# Fitting a nanobody to an ATPase delta/epsilon subunit

An isoleucine on one of the target's strands offers a binder both a branched, oily side chain and a backbone open to hydrogen bonding. The target is the delta/epsilon subunit of an H+-transporting two-sector ATPase from the Microgenomates group, possibly a single domain of it. All structures and outcomes here are computed predictions, not measurements.

Target sequence: MANLISVVVRDRKGVVWEGQATAVTGRNVVGTFDVLPEHSNFISIISKKLIVKTADKKNREFNVESGIMQVRENKVMIYLGVK

Starting nanobody (VHH): QVQLQESGGGVVGPGGSLRLACAFSGRTIRVITSAWFRQTPGEERDFVAAILWSSGFTSYGDFVEGRFTITRDNAKNTVNLQMNFLKPEDTADYYCAAGIRARGEKADVYWGQGTQVTVSS

Predicted starting complex, target first:
């Protein structure tokens, strides 16, 4: 079984999208970064674009004015609707 | 061991103010990002505010509407949330969270125990 990341994208109203991914690409004040399976835990403020490479080999893109990414074990929580 | 301790919660009337504080303790630590979340019973935690420790860059949930201000104090290893113009819908348990690297350990995410804010007349 391939290593996958459980991704939840939500805003104040609830879950916008959730699914499994092989990678998540975010952008913070330092630049673009990738989250892969077995990554370190962290919290980051993200902006501009969030890219989720889903298990079915499609890229899903979310426009992010400002957001919060929380990475814990193999779960990535994205909070949209952030200023 | 890294520990986060919230304080400053309480009961206020609508339009009132409270200042929450979160103290980081333990051996030598480096805070990377700190945040406040809130939670009402039976619901998932919701994002309130975050601050990047190195630059002071901040972000807020859209419901904040300019009423709250997150700040950090490097000397005291604390993060604070100034809450003004409080509304009944701000009633919740408020939790401090942080991405922290402790000496000799990998970076991790730590949570406090929470402090209750109640807004009622």

Numbering is sequential along each chain and follows no antibody scheme. Each mutant is made from, and compared with, the best design so far, called the working design.

## 1. p.Ala50Arg + p.Leu52Met

In the binder's CDR2, Ala50 rests against target Ile45, while Leu52 grazes target Val29 and Ile45. What do arginine and methionine do here?

Prediction: The mutant underperforms in silico and yields no reliable pose. A long, charged arginine probably fits poorly against Ile45, though the effects of the two edits cannot be separated.

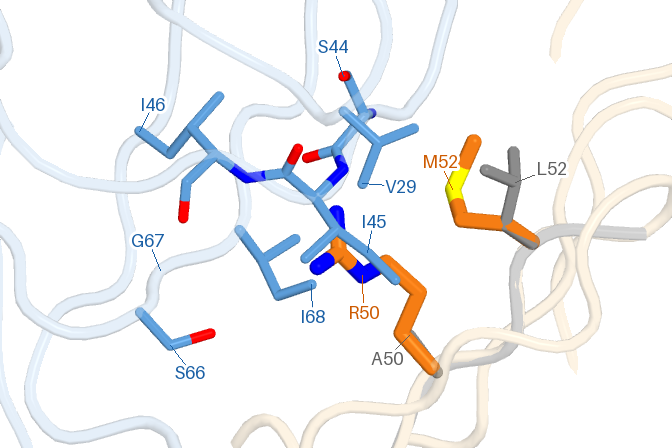
The edits p.Ala50Arg + p.Leu52Met are overlaid on the earlier pose, with old side chains gray, new ones orange and target residues, including Val29, Ile45 and Ile68, blue. Each close-up shows one of several predicted models, with close polar atoms joined by dashes; the description keeps to bonds found in a majority of the models.

## 2. p.Thr33Phe + p.Val109Ser

Thr33 in CDR1 touches target Ile43 and hydrogen-bonds to its backbone, and Val109 in CDR3 nestles against target Asn41, Phe42 and Ile43. How do phenylalanine and serine compare?

Prediction: The pair is inferior by the score, and its placement is uncertain. Phenylalanine lacks threonine's hydroxyl and serine offers less nonpolar surface than valine, so either could be responsible.

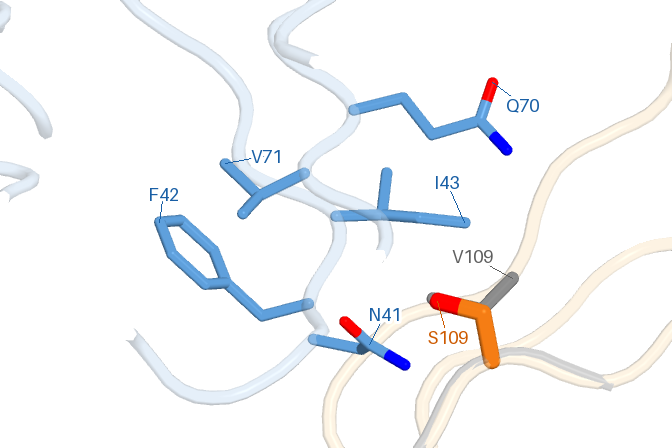
The p.Val109Ser edit is overlaid on the earlier pose near target Asn41, Phe42 and Ile43.

## 3. p.Asp108Asn

Asp108 in CDR3 hydrogen-bonds to target Asn41. What happens when its acid becomes an amide?

Prediction: The edit underperforms in silico, leaving no dependable model of the complex. Asparagine is nearly the same size, which suggests that the charge or hydrogen-bonding pattern of the carboxylate matters.

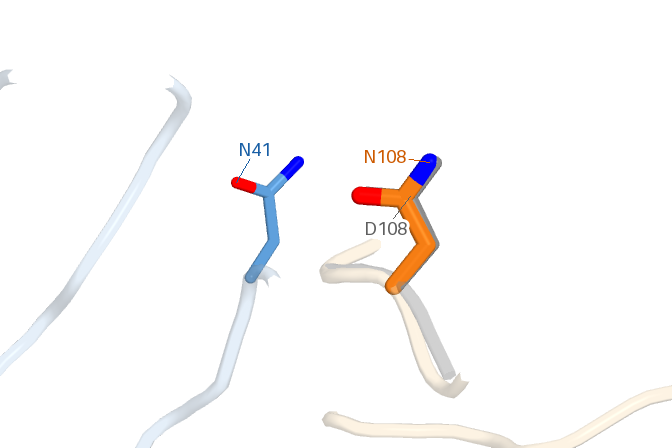
The p.Asp108Asn edit is overlaid on the earlier pose beside target Asn41.

## 4. p.Gly99Asp

Gly99 in CDR3 only brushes target Ile43. What comes of giving it an acidic side chain?

Prediction: This mutant outperforms in silico and becomes the working design. Asp99 lies against target Phe42, and the backbone of binder Arg45 gains a hydrogen bond to target Tyr79. Aspartate may add contact surface while steadying a loop that glycine leaves flexible.

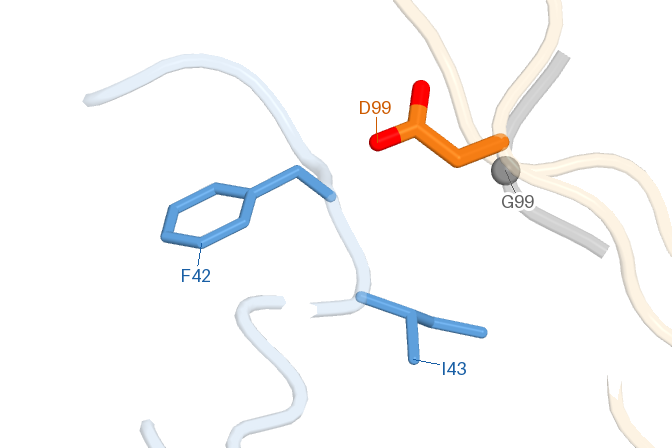
The p.Gly99Asp edit is shown with target Phe42 and Ile43.

## 5. p.Val109Leu

Binder Val109 meets target Asn41, Phe42 and Ile43. How does leucine, one carbon larger, fare?

Prediction: It is inferior by the score, with no trustworthy pose. Both residues are hydrophobic, so valine's compact shape is the likelier advantage.

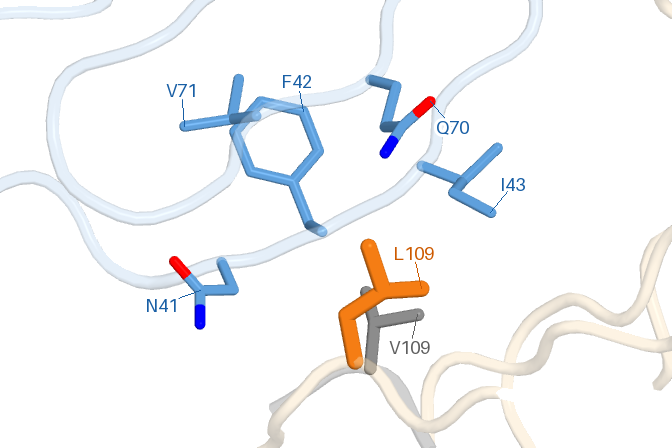
Target Asn41, Phe42 and Ile43 appear beside p.Val109Leu.

## 6. p.Ser59Tyr + p.Asp108Lys

Ser59 in CDR2 contacts target Ile45 and hydrogen-bonds to target Ser66, while binder Asp108 bonds to target Asn41. What follows from tyrosine and lysine at these positions?

Prediction: Together they underperform in silico, and the binder cannot be placed with confidence. The ring may crowd its neighbours, or the charge reversal may undo the bond to Asn41.

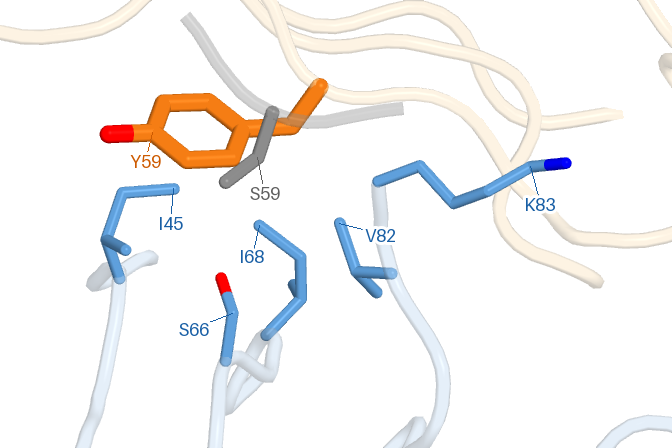
The p.Ser59Tyr edit is shown with target Ile45, Ser66 and Lys83.

## 7. p.Phe57Met

Phe57 in CDR2 leans on target Ile45. What is the effect of trading its ring for methionine?

Prediction: The mutant is superior by the score, and Met57 is carried forward with Asp99. It keeps the Ile45 contact and also reaches target Val29. A flexible nonpolar chain plausibly follows this aliphatic surface better than a rigid ring does.

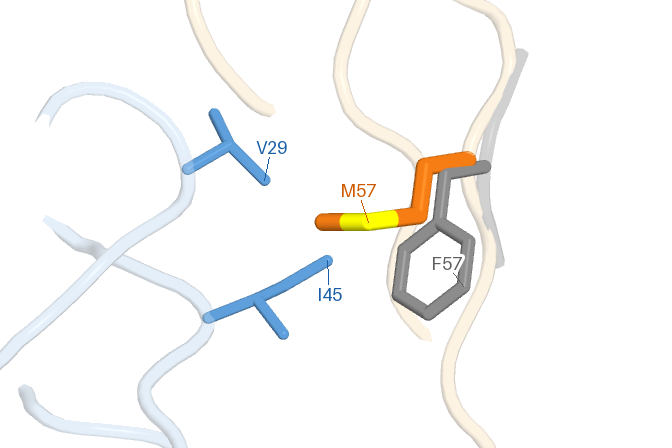
Target Val29 and Ile45 appear beside p.Phe57Met.

## 8. p.Ala97Asn

Ala97, at the base of CDR3, makes marginal contact with target Ile43. How does asparagine compare?

Prediction: It underperforms in silico by a wide margin, and no credible pose emerges. A larger, polar group may find neither room nor hydrogen-bond partners here.

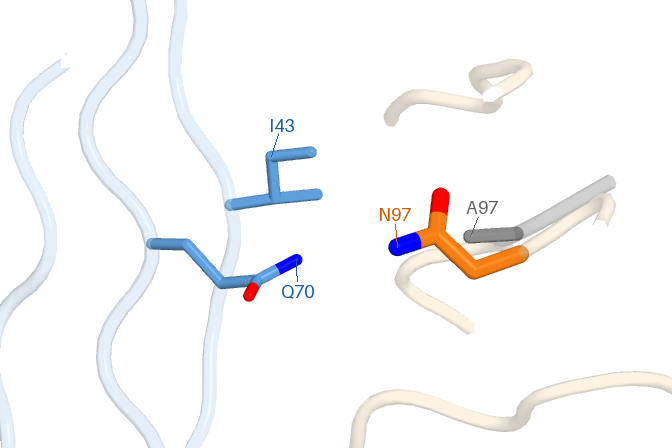
The p.Ala97Asn edit is shown with target Ile43 and Gln70.

## 9. p.Ala50Asn + p.Ala97Trp

Binder Ala50 sits against target Ile45, and binder Ala97 skims target Ile43. What if they become asparagine and tryptophan?

Prediction: The result is far inferior by the score, with its pose unresolved. Taken with mutants 1 and 8, this suggests that both positions suit small residues, although Ala50 is not changed alone.

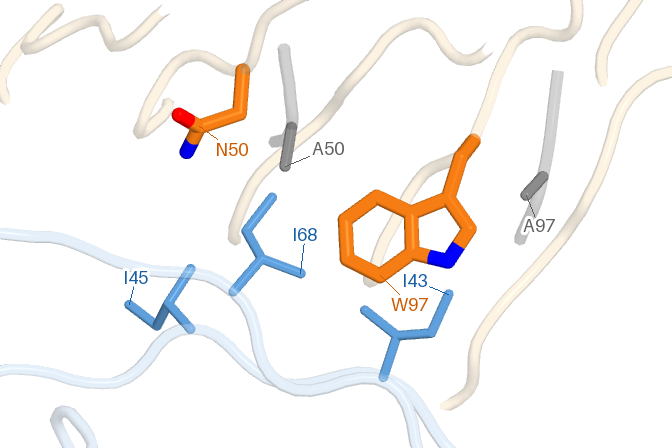
The edits p.Ala50Asn + p.Ala97Trp are shown with target Ile43, Ile45 and Ile68.

## 10. p.Asp99Glu

In the current working design, binder Asp99 touches target Phe42 and also hydrogen-bonds to the backbone of target Ile43. What does an extra methylene do?

Prediction: The mutant underperforms heavily in silico. Glu99 still meets Phe42 but loses the backbone bond. Elsewhere, binder Phe47 leaves target Val82, and binder Ser59 and Tyr60 lose their bonds to the backbone of target Lys83. With charge unchanged, the longer reach probably misplaces the carboxylate and shifts the binder.

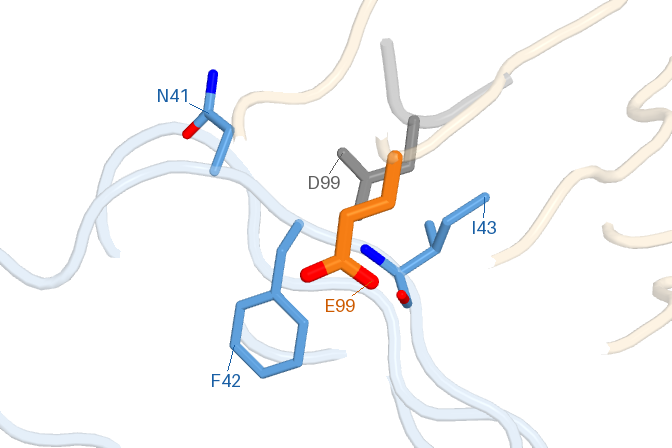
Target Asn41, Phe42 and Ile43 appear beside p.Asp99Glu.

## 11. p.Val109Leu

Binder Val109 still lies against target Asn41, Phe42 and Ile43. How does leucine fare now that the binder carries Met57?

Prediction: It is again inferior by the score, though this time a pose is available. Leu109 touches the same residues, binder Phe37 gains contact with target Ile43, and binder Glu65 forms a salt bridge with target Arg12. However, binder Asp108 loses its bond to Asn41, so the larger side chain may disturb its neighbour at a cost the new contacts do not repay.

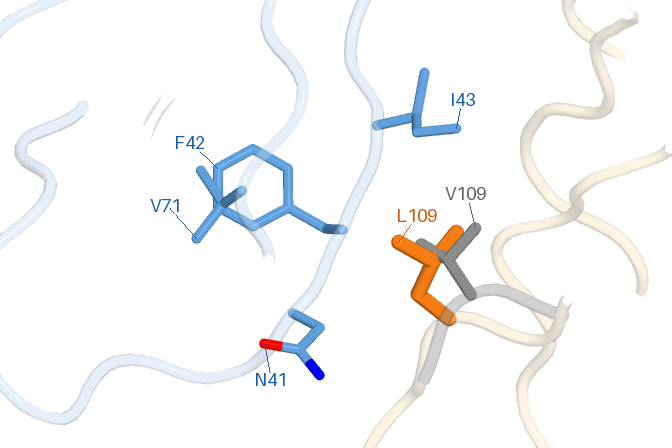
The p.Val109Leu edit is shown with target Asn41, Phe42, Ile43 and Val71.

## 12. p.Ser59Gln

Binder Ser59 contacts target Ile45 and hydrogen-bonds to target Ser66 and the Lys83 backbone. What changes with the longer glutamine?

Prediction: The two are about level by the score, and the working design keeps serine. Gln59 preserves those interactions and also presses against target Val82 and Lys83, while binder Ala50 loses touch with Ile45. The gains and the loss may cancel.

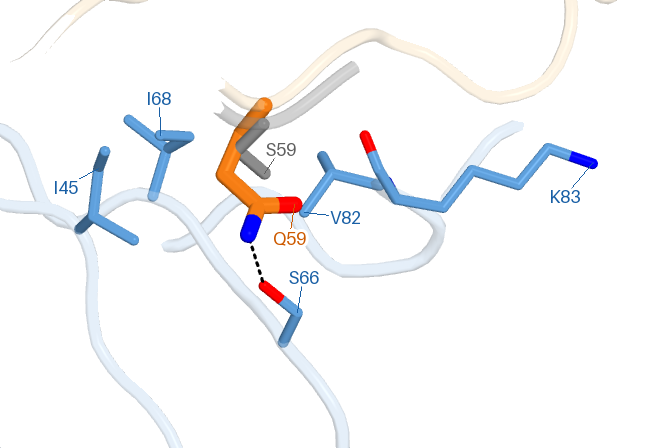
Target Ile45, Ser66, Val82 and Lys83 appear around p.Ser59Gln.

## 13. p.Asp108Leu

Binder Asp108 hydrogen-bonds to target Asn41. How does leucine, similarly branched but nonpolar, behave in its place?

Prediction: The mutant is far inferior by the score and has no convincing pose. Leucine's side chain cannot hydrogen-bond, and together with the asparagine and lysine mutants this points to a need for the carboxylate.

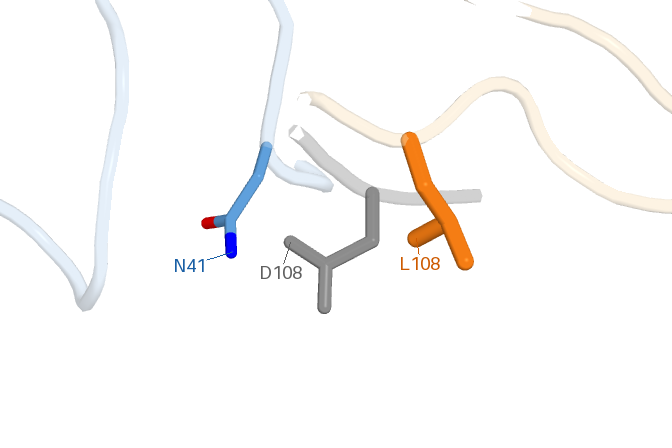
The p.Asp108Leu edit is shown with target Asn41.

## 14. p.Thr28Asp + p.Leu52Asp

Thr28 in CDR1 has no lasting contact with the target, and Leu52 in CDR2 lightly touches target Val29 and Ile45. What happens when both become aspartate?

Prediction: The mutant outperforms in silico by a large margin, and both edits join the working design. Asp28 still lacks a steady contact, and Asp52 only grazes the same residues. Binder Ser59 and Tyr60 move their bonds from the backbone of target Lys83 to those of Gly67 and Val82 respectively, while binder Phe47 leaves Val82. These contacts do not explain so large a gain. Altered charge or loop shape may contribute, and neither edit can be credited alone.

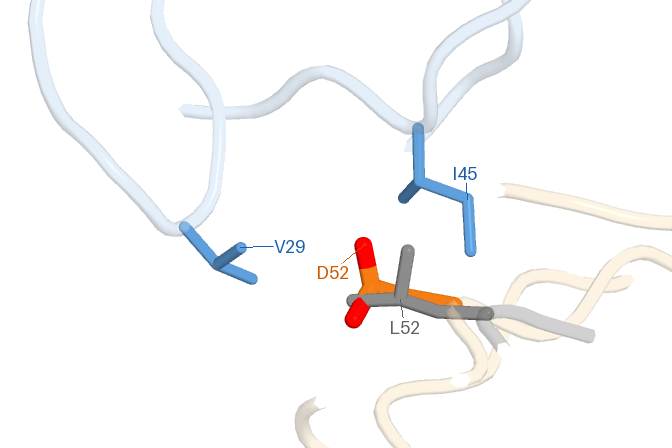
Target Val29 and Ile45 appear beside p.Leu52Asp.

## 15. p.Thr33Ile + p.Ile51Val

Binder Thr33 touches target Ile43 and bonds to its backbone, while Ile51 in CDR2 just reaches target Ile45. How do isoleucine and valine compare?

Prediction: By the score, the pair is far inferior. Ile33 contacts Ile43 and Ile45 without the hydrogen bond, and Val51 has no persistent target contact. Binder Tyr60 returns from target Val82 to Lys83, and binder Ser59 loses target Gly67, while binder Phe47 and Arg45 regain target Val82 and Tyr79 respectively. The missing hydroxyl is a plausible cause, though Val51 may share the blame.

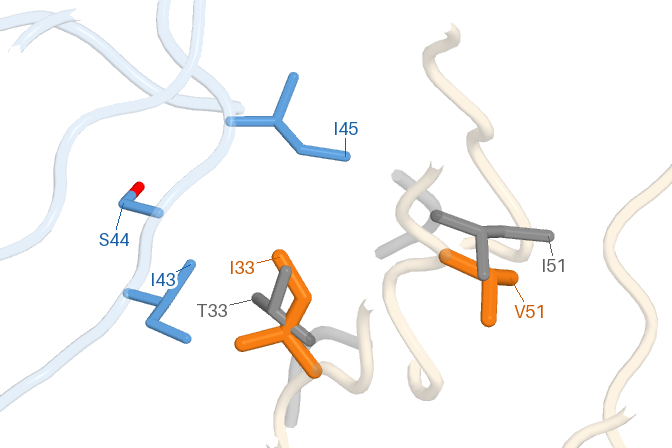
The edits p.Thr33Ile + p.Ile51Val are shown with target Ile43, Ser44 and Ile45.

## 16. p.Thr33Gly

Binder Thr33 gives target Ile43 both nonpolar contact and a hydrogen bond. What does glycine do there?

Prediction: It underperforms sharply in silico, with no reliable placement. This single edit supports a role for threonine itself, probably through both interactions, although glycine may also loosen the backbone.

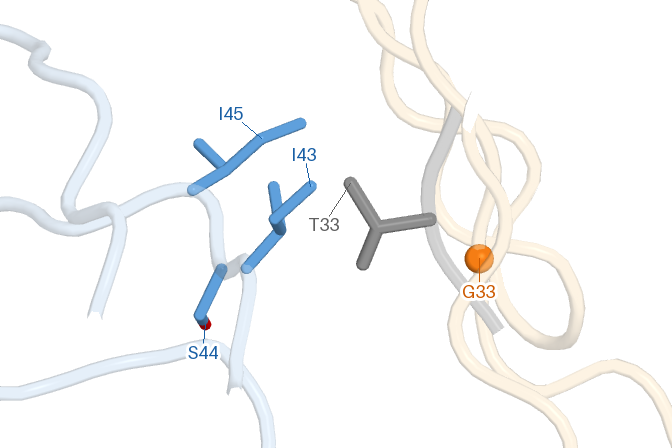
Target Ile43, Ser44 and Ile45 appear beside p.Thr33Gly.

## Which design comes out on top?

Mutant 14 is the overall best, carrying p.Thr28Asp + p.Leu52Asp + p.Phe57Met + p.Gly99Asp. It is far superior to the starting design by the score, and its interface is predicted with confidence.

Final sequence: QVQLQESGGGVVGPGGSLRLACAFSGRDIRVITSAWFRQTPGEERDFVAAIDWSSGMTSYGDFVEGRFTITRDNAKNTVNLQMNFLKPEDTADYYCAADIRARGEKADVYWGQGTQVTVSS

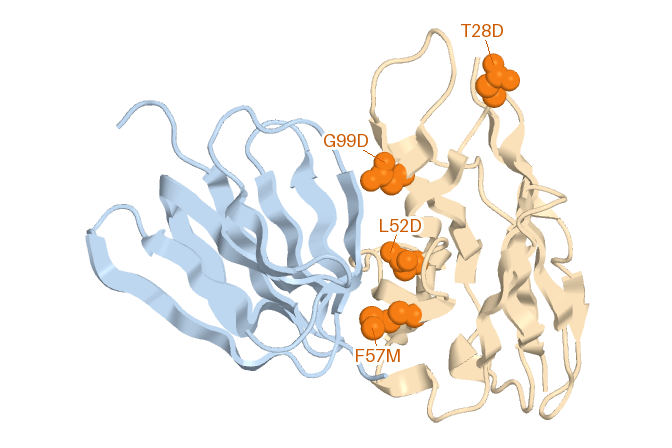
The whole final complex shows the target in pale blue and the binder in pale orange, with side chains that differ from the start as orange spheres.

## What does this target want from a binder?

Along target Asn41 to Ile45, the predictions favor compact side chains with well-placed polar groups: binder Thr33 bonding to the Ile43 backbone, Asp108 bonding to Asn41, Asp99 against Phe42, and Val109 across Asn41 to Ile43. Near target Val29 and Ile45, they favor a flexible methionine at binder position 57. Aspartates at binder positions 28 and 52 are favored as a pair, for unclear reasons.

Binder position 59 accepts serine or glutamine, either of which bonds to target Ser66. The framework completes the modelled interface, though no edit tests it: Phe37 and Phe47 meet target Tyr79, Phe47 also meets target Ile68, Tyr60 pairs backbones with target Val82, Glu44 touches target Arg10, and Asp62 and Phe63 lie against target Arg12.

On the binder, the predictions argue against enlarging Ala97 and probably Ala50, removing the Thr33 hydroxyl or the Asp108 carboxylate, and lengthening Asp99 or Val109 by even one carbon.